# Reshaping a nanobody against a minor tail protein

The starting design was a 114-residue nanobody set against a minor tail protein, or possibly one domain of it, with its CDRs and one face of its framework meeting a surface made largely of strands.

Target sequence: MTVAYRLVGVDGSEWDLSDPASPVRLVSDPEGTDGPPRDAAWQENVNQGGSYYKGQQDKQNVVKMRLRFGGGRGFTADECVDAAAGFRRALGTGRDLAEFHVVDEEEQSDRWQWVRCLGYEGPSLARLRAVQYVGDTQVSLTSDSSYWSSDPLDQTWMSGNLTGHTITNAGDLAAWPQWEITGPTTSLKIGLGTDAVAIANLGPTDVLVVDTDPTCPRVHVNGDDAWAGAIGRQSWRVPAPAGESIAVSITGAAARARLVLPQQHWASIR

Starting nanobody: QVQLQESGGGLVQAGGSLRLSCAASGSSDSFDRVGWYRQAPGKQREFVAISDYLQYPYAGSVKGRFTISRDNAKNTVYLQMNSLEPEDTAVYYCNVRRRRDSYWGQGTQVTVSA

Predicted complex (target, then binder):
């Protein structure tokens, strides 16, 4: 089997849920690894059977797991209880994010979602202590996203080499670039294709970080919120289209420009 | 083999500042994700700050006071801690990830006196 499931806890702990030597393991493949749930809208026929499809909305994804605690030779009761307690701490209370990873070793891919555990009843500690085994404990992890992330594209260009570049979005979804710009800058405009936003001049010690996603945009200079001062009321209109190449538009001057393109997929593999 | 060397901890008065450093050696590749965690005596380890490409999540208790940064040329991660409070007293751990590999530092003690 070439697919493994891993959790990175809110405390940074790492759990390989597919490792047969782990005291916390999946009983079966998790649910929620193949695209987001969807709500469809229908218009009911009043005088005839059936309905007309009117559209749909992708919902937050939920990963559902059935877990076994203990159940292998060589686990002491204390080891089982410690693992159950450690796993509970790794899930957190929903205030901080954990990561749920689907790893395909043969394709050398790692796709993940940021997740929260908003409720969890752990295994019977009395049974773990007494018989070193509890199976069929359920965990549900709610994602902050409908989609799976893979390694982003991350490109850096220096002064004198800012023009003539193209990027390719390997994802299934249109993606909004993030930028890190190091000053000094002069008449700088940045964007994709023919879309470009003018950036207020940066001094030689300034670092601008921009997320161009219109649903949750961010603009920071030297770590401070700088939205209005840096770009005013402008916004980007052109994302990187799914599965395609697009020209990078940089005009003017900057000491350094870094573009990071998130890549998102409908499914956890392929 | 990646080795992490944390530094910059120490004793500081409340309201003061410290800058923690985490230098990575034994690797020619950059890291996908770097982060800081802390553990106070008698408490579980908790998240402080992460640098994940151009995303910089912070724990709510440190947002606005702490800043994570990195210098890729020096393969070094920093945590600037301002307006320190006694509740920030803990051992601070550096964590770096490259693909599926994860590495932890030994920790550096930060003590904030009233």
């Amino acid at each position: 089997m070439t697919v493994a499931y891993r959790l990175v806890g809110v405390d940074g702990s790492e759990w390989d849920l597919s490792d047969p030597a782990s005291p916390v393991r999946l009983v079966s493949d998790p649910e929620g690894t193949d695209g987001p749930p969807r709500d469809a809208a229908w218009q009911e026929n009043v005088n005839q059977g059936g309905s007309y499809y009117k559209g749909q909305q992708d919902k937050q994804n939920v990963v559902k797991m059935r877990l076994r605690f203990g159940g292998g030779r060589g686990f002491t009761a204390d080891e089982c209880v410690d693992a159950a307690a450690g796993f509970r701490r790794a899930l957190g209370t929903g205030r901080d994010l954990a990561e749920f990873h689907v790893v395909d070793e043969e394709e050398q891919s790692d796709r993940w979602q940021w997740v929260r555990c908003l409720g969890y009843e752990g295994p019977s500690l009395a049974r773990l202590r007494a018989v070193q085994y509890v199976g069929d404990t359920q965990v549900s992890l709610t994602s902050d996203s409908s989609y799976w992330s893979s390694d982003p594209l991350d490109q850096t260009w220096m002064s004198g080499n800012l023009t003539g570049h193209t990027i390719t979005n390997a994802g299934d979804l249109a993606a909004w670039p993030q930028w890190e710009i190091t000053g000094p800058t002069t008449s700088l405009k940045i964007g994709l294709g023919t879309d470009a936003v003018a950036i207020a001049n940066l001094g030689p010690t300034d670092v601008l970080v921009v997320d161009t996603d219109p649903t949750c945009p961010r603009v920071h200079v030297n770590g401070d919120d700088a939205w209005a001062g840096a770009i005013g009321r402008q916004s980007w209109r052109v994302p990187a289209p799914a599965g395609e190449s697009i020209a990078v538009s940089i005009t003017g001057a900057a000491a350094r420009a870094r573009l990071v393109l998130p890549q998102q997929h409908w499914a956890s593999i392929r | 083999q990646v080795q992490l060397q944390e530094s910059g901890g120490g004793l500081v008065q409340a309201g003061g500042s410290l800058r923690l450093s985490c230098a990575a050696s034994g690797s020619s590749d950059s890291f996908d994700r770097v982060g800081w965690y802390r553990q106070a005596p008698g408490k579980q380890r908790e998240f402080v700050a992460i640098s994940d490409y151009l995303q910089y999540p912070y724990a709510g208790s440190v947002k606005g006071r702490f800043t994570i940064s990195r210098d890729n040329a020096k393969n070094t991660v920093y945590l600037q801690m301002n307006s320190l409070e006694p509740e920030d007293t803990a051992v601070y751990y550096c964590n770096v990830r490259r693909r599926r590999d994860s590495y932890w530092g030994q920790g550096t003690q930060v003590t904030v006196s009233a």

Numbering runs sequentially along each chain and follows no antibody scheme. All structures and effects on binding described here came from computation, and none from experiment.

In the nanobody's CDR2, Y53 lay against target P152, D154 and V260, and L54 against target Q178, W179 and V260. Nanobody R33 and R97 formed salt bridges with target E99, as did R100 with target E105, while S102 hydrogen-bonded to target E14. The framework contributed Y37, R45 and W104 around target D11 and G12, and Q44 beside target R89. Each design was compared with the template, meaning the best design up to that point.

## V34A+Q55R

With V34A+Q55R, predicted affinity for the target increased. Nanobody position 34, in CDR1, had no persistent target contact as valine or alanine. Position 55, in CDR2, only grazed target Q178 and D211 as glutamine or arginine. An arginine near an aspartate might be electrostatically helpful, but these contacts did not explain the gain, and neither change could be credited alone. Both went into the template.

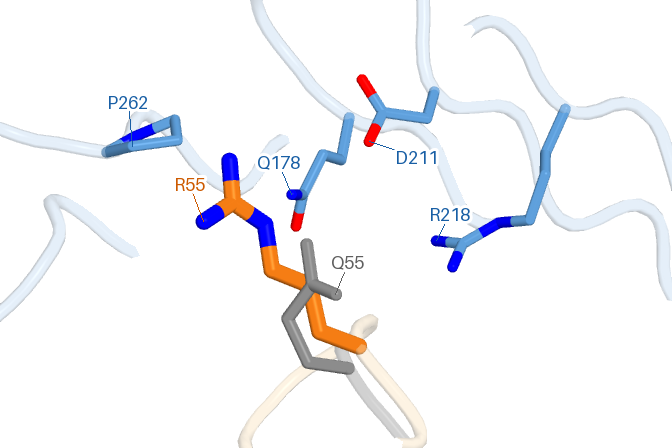
Q55R beside target Q178, D211 and R218, with the old side chain in gray, the new one in orange and target residues in blue. Dashes in these pictures mark polar contacts in a single prediction; the discussion ignores those that don't recur across predictions.

## R55K

After R55K, the complex was predicted to form about as readily as before. Lysine kept the positive charge and the glancing contacts with target Q178 and D211, and also brushed target R218. With so little engagement, the shape of the cation seemed to matter little. The template kept R55.

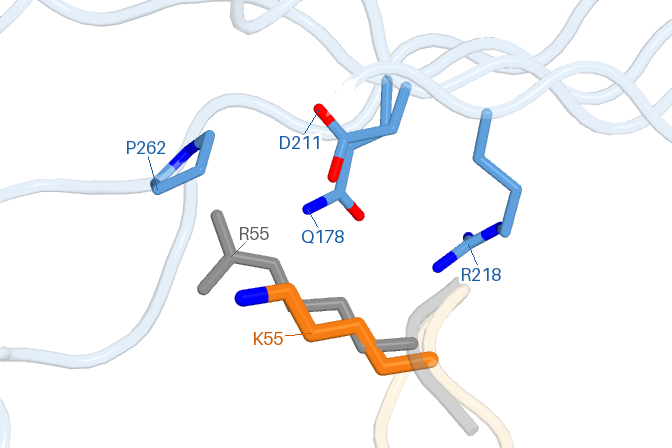
R55K with target Q178, D211, R218 and P262.

## D52Y

The computed outcome of D52Y was a gain in binding. The CDR2 aspartate had only skimmed target W114, whereas tyrosine rested against both W112 and W114. An aromatic ring suits a pair of tryptophans better than a short carboxylate does, and this probably outweighed the accompanying loss of contact between nanobody R33 and target W112. Y52 was carried forward.

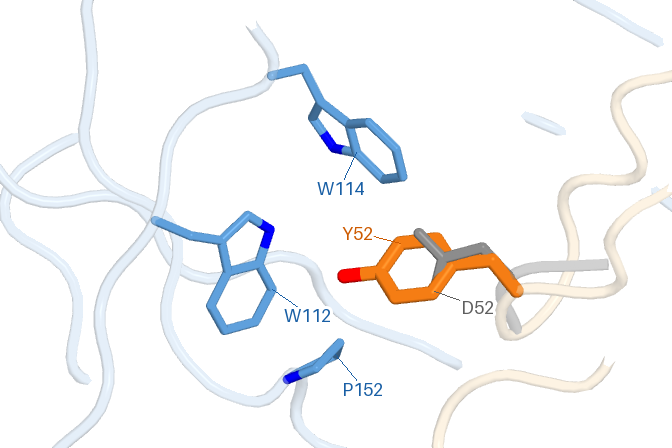
D52Y with target W112, W114 and P152.

## L54Q

Introducing L54Q brought a steep decline in predicted binding. In the template, this CDR2 leucine nestled against target Q178, W179, E180 and V260. The glutamine variant could not be placed reliably on the target, so its contacts were unknown. Most likely a polar amide was a poor substitute at a site lined by tryptophan, valine and the aliphatic parts of polar side chains. L54 stayed.

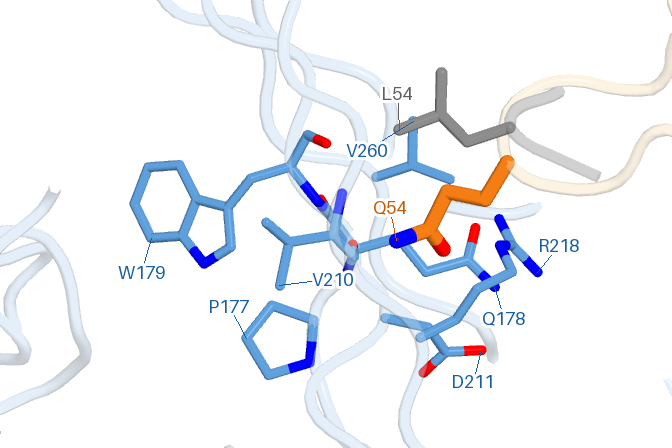
L54Q, with the variant laid onto the earlier design's pose, among target Q178, W179, R218 and V260.

## S102R

With S102R, predicted affinity fell. The CDR3 serine had hydrogen-bonded to target E14. Arginine lay along E14 and formed salt bridges with it and with target E99, which looked attractive, but across the interface nanobody Q44 lost a hydrogen bond to target R89. Perhaps the larger side chain disturbed the seating of the framework, and exposed salt bridges often repay little of their desolvation cost. The template kept S102.

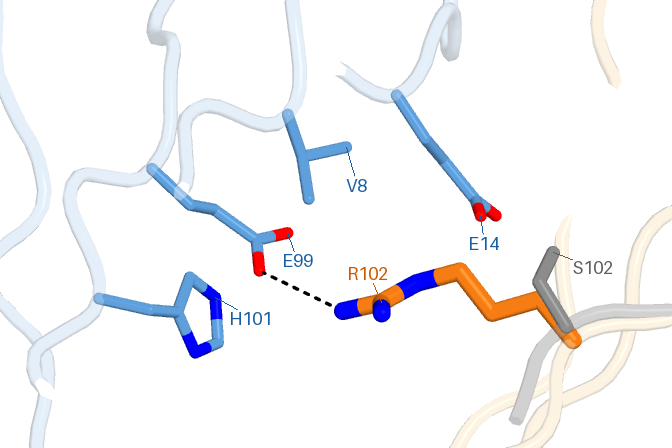
S102R with target V8, E14, E99 and H101.

## R55P

After R55P, the complex was predicted to form far less readily. In the current template, which included Y52, R55 made a salt bridge with target D211; proline merely brushed D211 and R218. The nanobody also shifted on the target. Its I50 reached target W114 and its R70 came unfavorably near target R258, while Y53 lost target D154 and L54 lost target W179 and E180. Proline's constrained backbone plausibly distorted the loop and unseated its neighbors. The change was dropped.

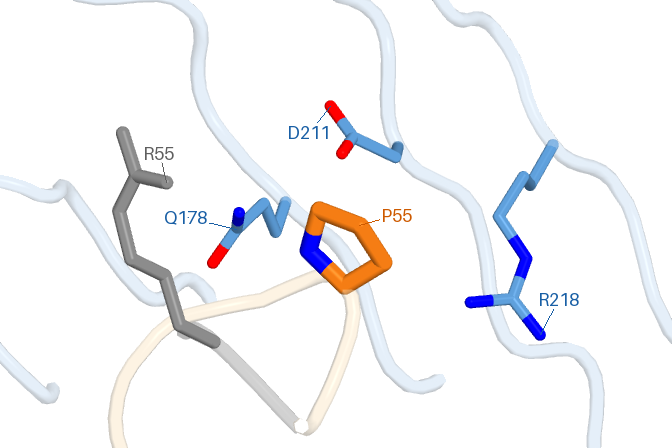
R55P, with the old binder laid onto the new pose, beside target Q178, D211 and R218.

## R55E

The modelled outcome of R55E was a gain in binding. Reversing the charge gave up the salt bridge to target D211 and left only light contacts with target W114, Q178 and R218. Elsewhere, nanobody P57 settled against target W114, and Q44 lost its hydrogen bond to target R89.

With both D211 and R218 nearby, the target offered a partner for either charge, so the benefit may have come from how CDR2 sat as a whole. The lost Q44 bond also showed that such a loss need not sink a design, which weakened it as an explanation for S102R. E55 entered the template.

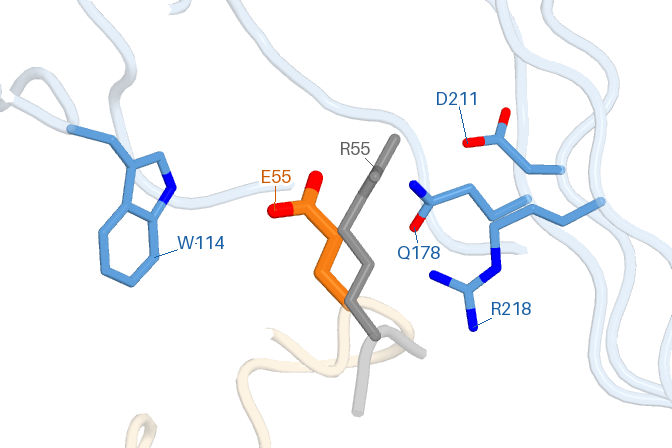
R55E with target W114, Q178, D211 and R218.

## L54E

Introducing L54E produced a large drop in predicted binding. As with glutamine, no trustworthy placement emerged to replace the leucine's fit against target Q178, W179, E180 and V260. A carboxylate would be costly to bury there, particularly near E180. Since the neutral amide had also fared badly, the likelier common cause was the loss of a hydrophobic anchor. L54 was retained.

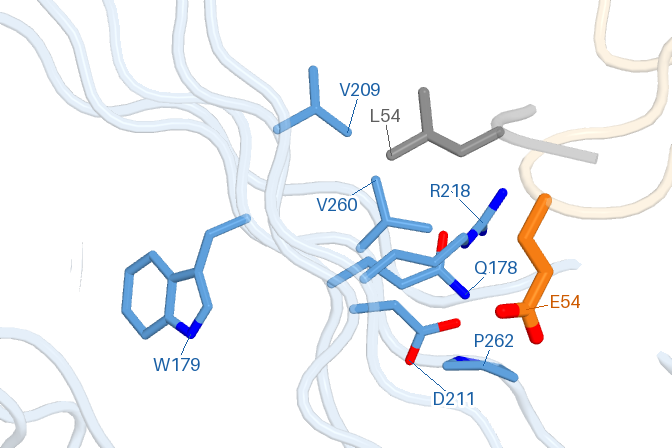
L54E with target Q178, W179, R218 and V260.

## Y53V+A59Y

With Y53V+A59Y, predicted affinity decreased sharply. At nanobody position 53, valine still met target P152 and V260 but no longer reached D154. At position 59, also in CDR2, alanine had grazed target D96, and tyrosine found no lasting partner.

The surrounding contacts rearranged too: nanobody P57 left target W114, I50 and Y58 moved against it, and Y58 also met target L97. Losing the broad ring at 53 was a plausible cause, but the added bulk at 59 could not be excluded. Neither change was kept.

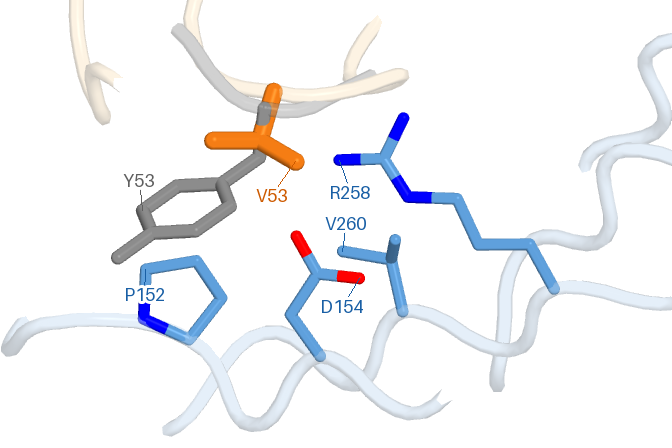
Y53V with target P152, D154, R258 and V260.

## S102T

After S102T, the complex was predicted to form less readily. Threonine preserved the hydrogen bond to target E14 and added some packing against it. However, nanobody R33 lost its packing with target E99, P57 lost target W114, and E55 came close to the like-charged target D211. Together with the arginine result, this suggested that even modest extra bulk at 102 altered how the nanobody sat. Serine stayed.

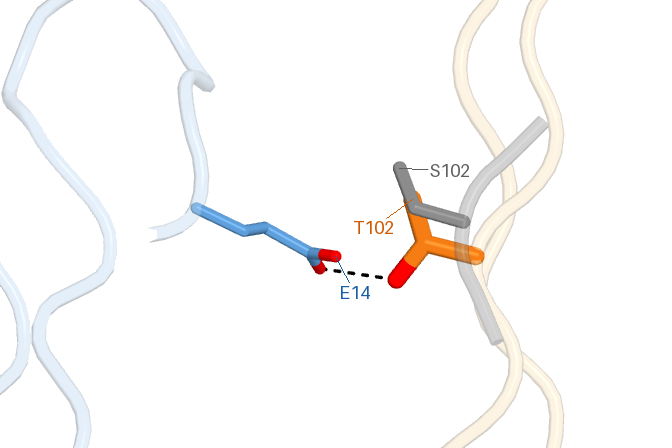
S102T beside target E14.

## R100K

The computed outcome of R100K was no real change in binding. The CDR3 arginine had lain against target R6 while forming a salt bridge with target E105. Lysine gave up the former contact and kept the latter, suggesting that the charge mattered more than the guanidinium's packing. The template kept R100.

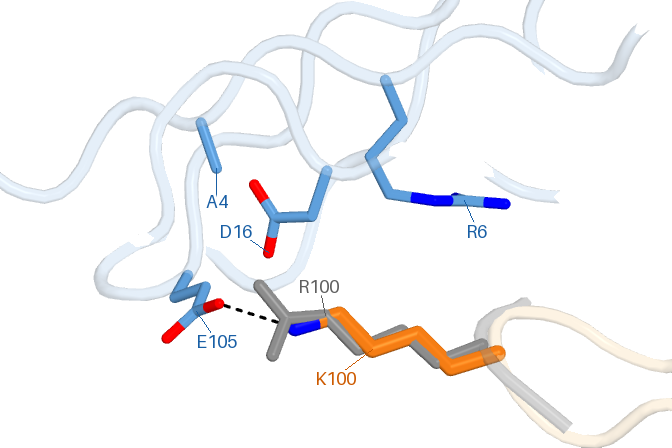
R100K with target A4, R6, D16 and E105.

## D32V

Introducing D32V led to a decline in predicted binding. The CDR1 aspartate had sat near target D151, an apparent repulsion, and valine removed it without making a stable contact of its own. Elsewhere, nanobody E55 gained a salt bridge with target R218 but approached D211, and nanobody R97 approached the like-charged target R6. This mixed picture did not clearly account for the loss; the aspartate may have helped shape its loop. D32 remained.

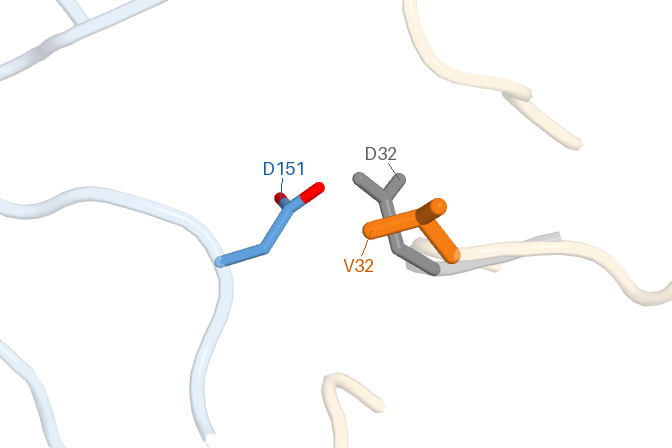
D32V beside target D151.

## Y56F

With Y56F, predicted affinity stayed about the same. The CDR2 tyrosine had only brushed target R218, and phenylalanine made no consistent contact. The hydroxyl apparently contributed little at this edge of the interface. The template kept Y56.

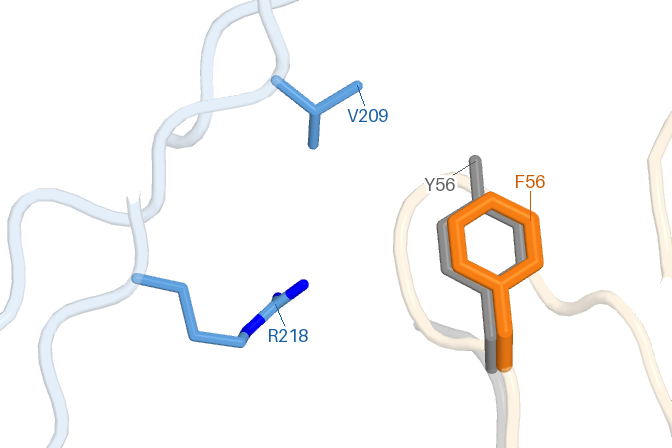
Y56F with target V209 and R218.

## P57I

After P57I, the complex was predicted to form more readily. The CDR2 proline had rested on target W114; isoleucine held that contact and extended to target L97. The branched aliphatic side chain probably covered more of this hydrophobic patch, though a freer backbone may also have helped. I57 was carried forward.

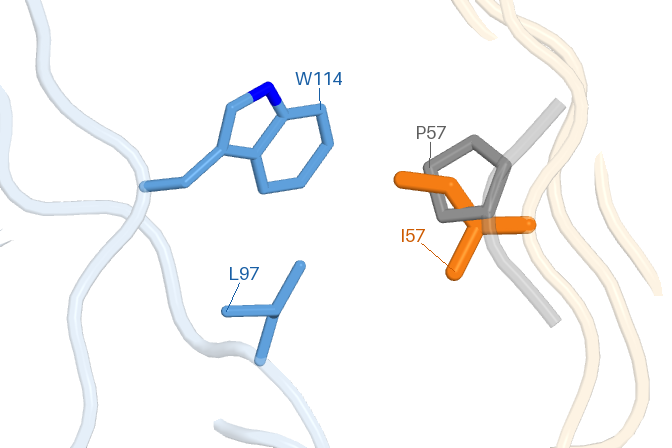
P57I with target L97 and W114.

## The resulting design and what the target favors

The best design overall carried V34A+D52Y+Q55E+P57I relative to the start. Its predicted binding was far better, and its interface was modelled with confidence.

Final nanobody: QVQLQESGGGLVQAGGSLRLSCAASGSSDSFDRAGWYRQAPGKQREFVAISYYLEYIYAGSVKGRFTISRDNAKNTVYLQMNSLEPEDTAVYYCNVRRRRDSYWGQGTQVTVSA

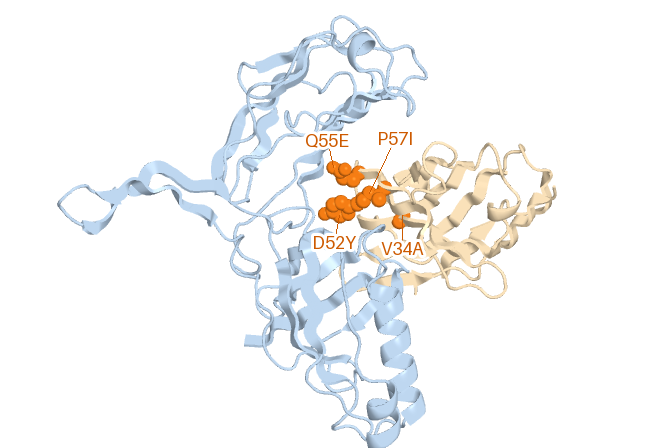
The whole final complex, with the target in pale blue, the nanobody in pale orange and the side chains that differ from the start as orange spheres.

The predictions favored a CDR2 that covered the target's hydrophobic patches: leucine at nanobody position 54 against target W179 and V260, an aromatic ring at 52 against target W112, and a branched aliphatic side chain at 57 against target L97 and W114. Tyrosine at 53 appeared worth keeping, although it was never changed alone. Glutamate did best at 55, and in the final model it hydrogen-bonded to target Q178 and paired with R218 despite the nearby D211.

Around that core, basic nanobody residues met target acids: R33 and R97 with E99, R99 with D151, and R100 with E105. Of these only R100 was varied, and lysine served about as well. Position 102 favored a small serine facing target E14, while 56 accepted either tyrosine or phenylalanine.

The predictions argued against polar or charged residues at 54, proline at 55, extra bulk at 102, the combination Y53V+A59Y, and replacing D32 with valine merely to remove a like-charge pair.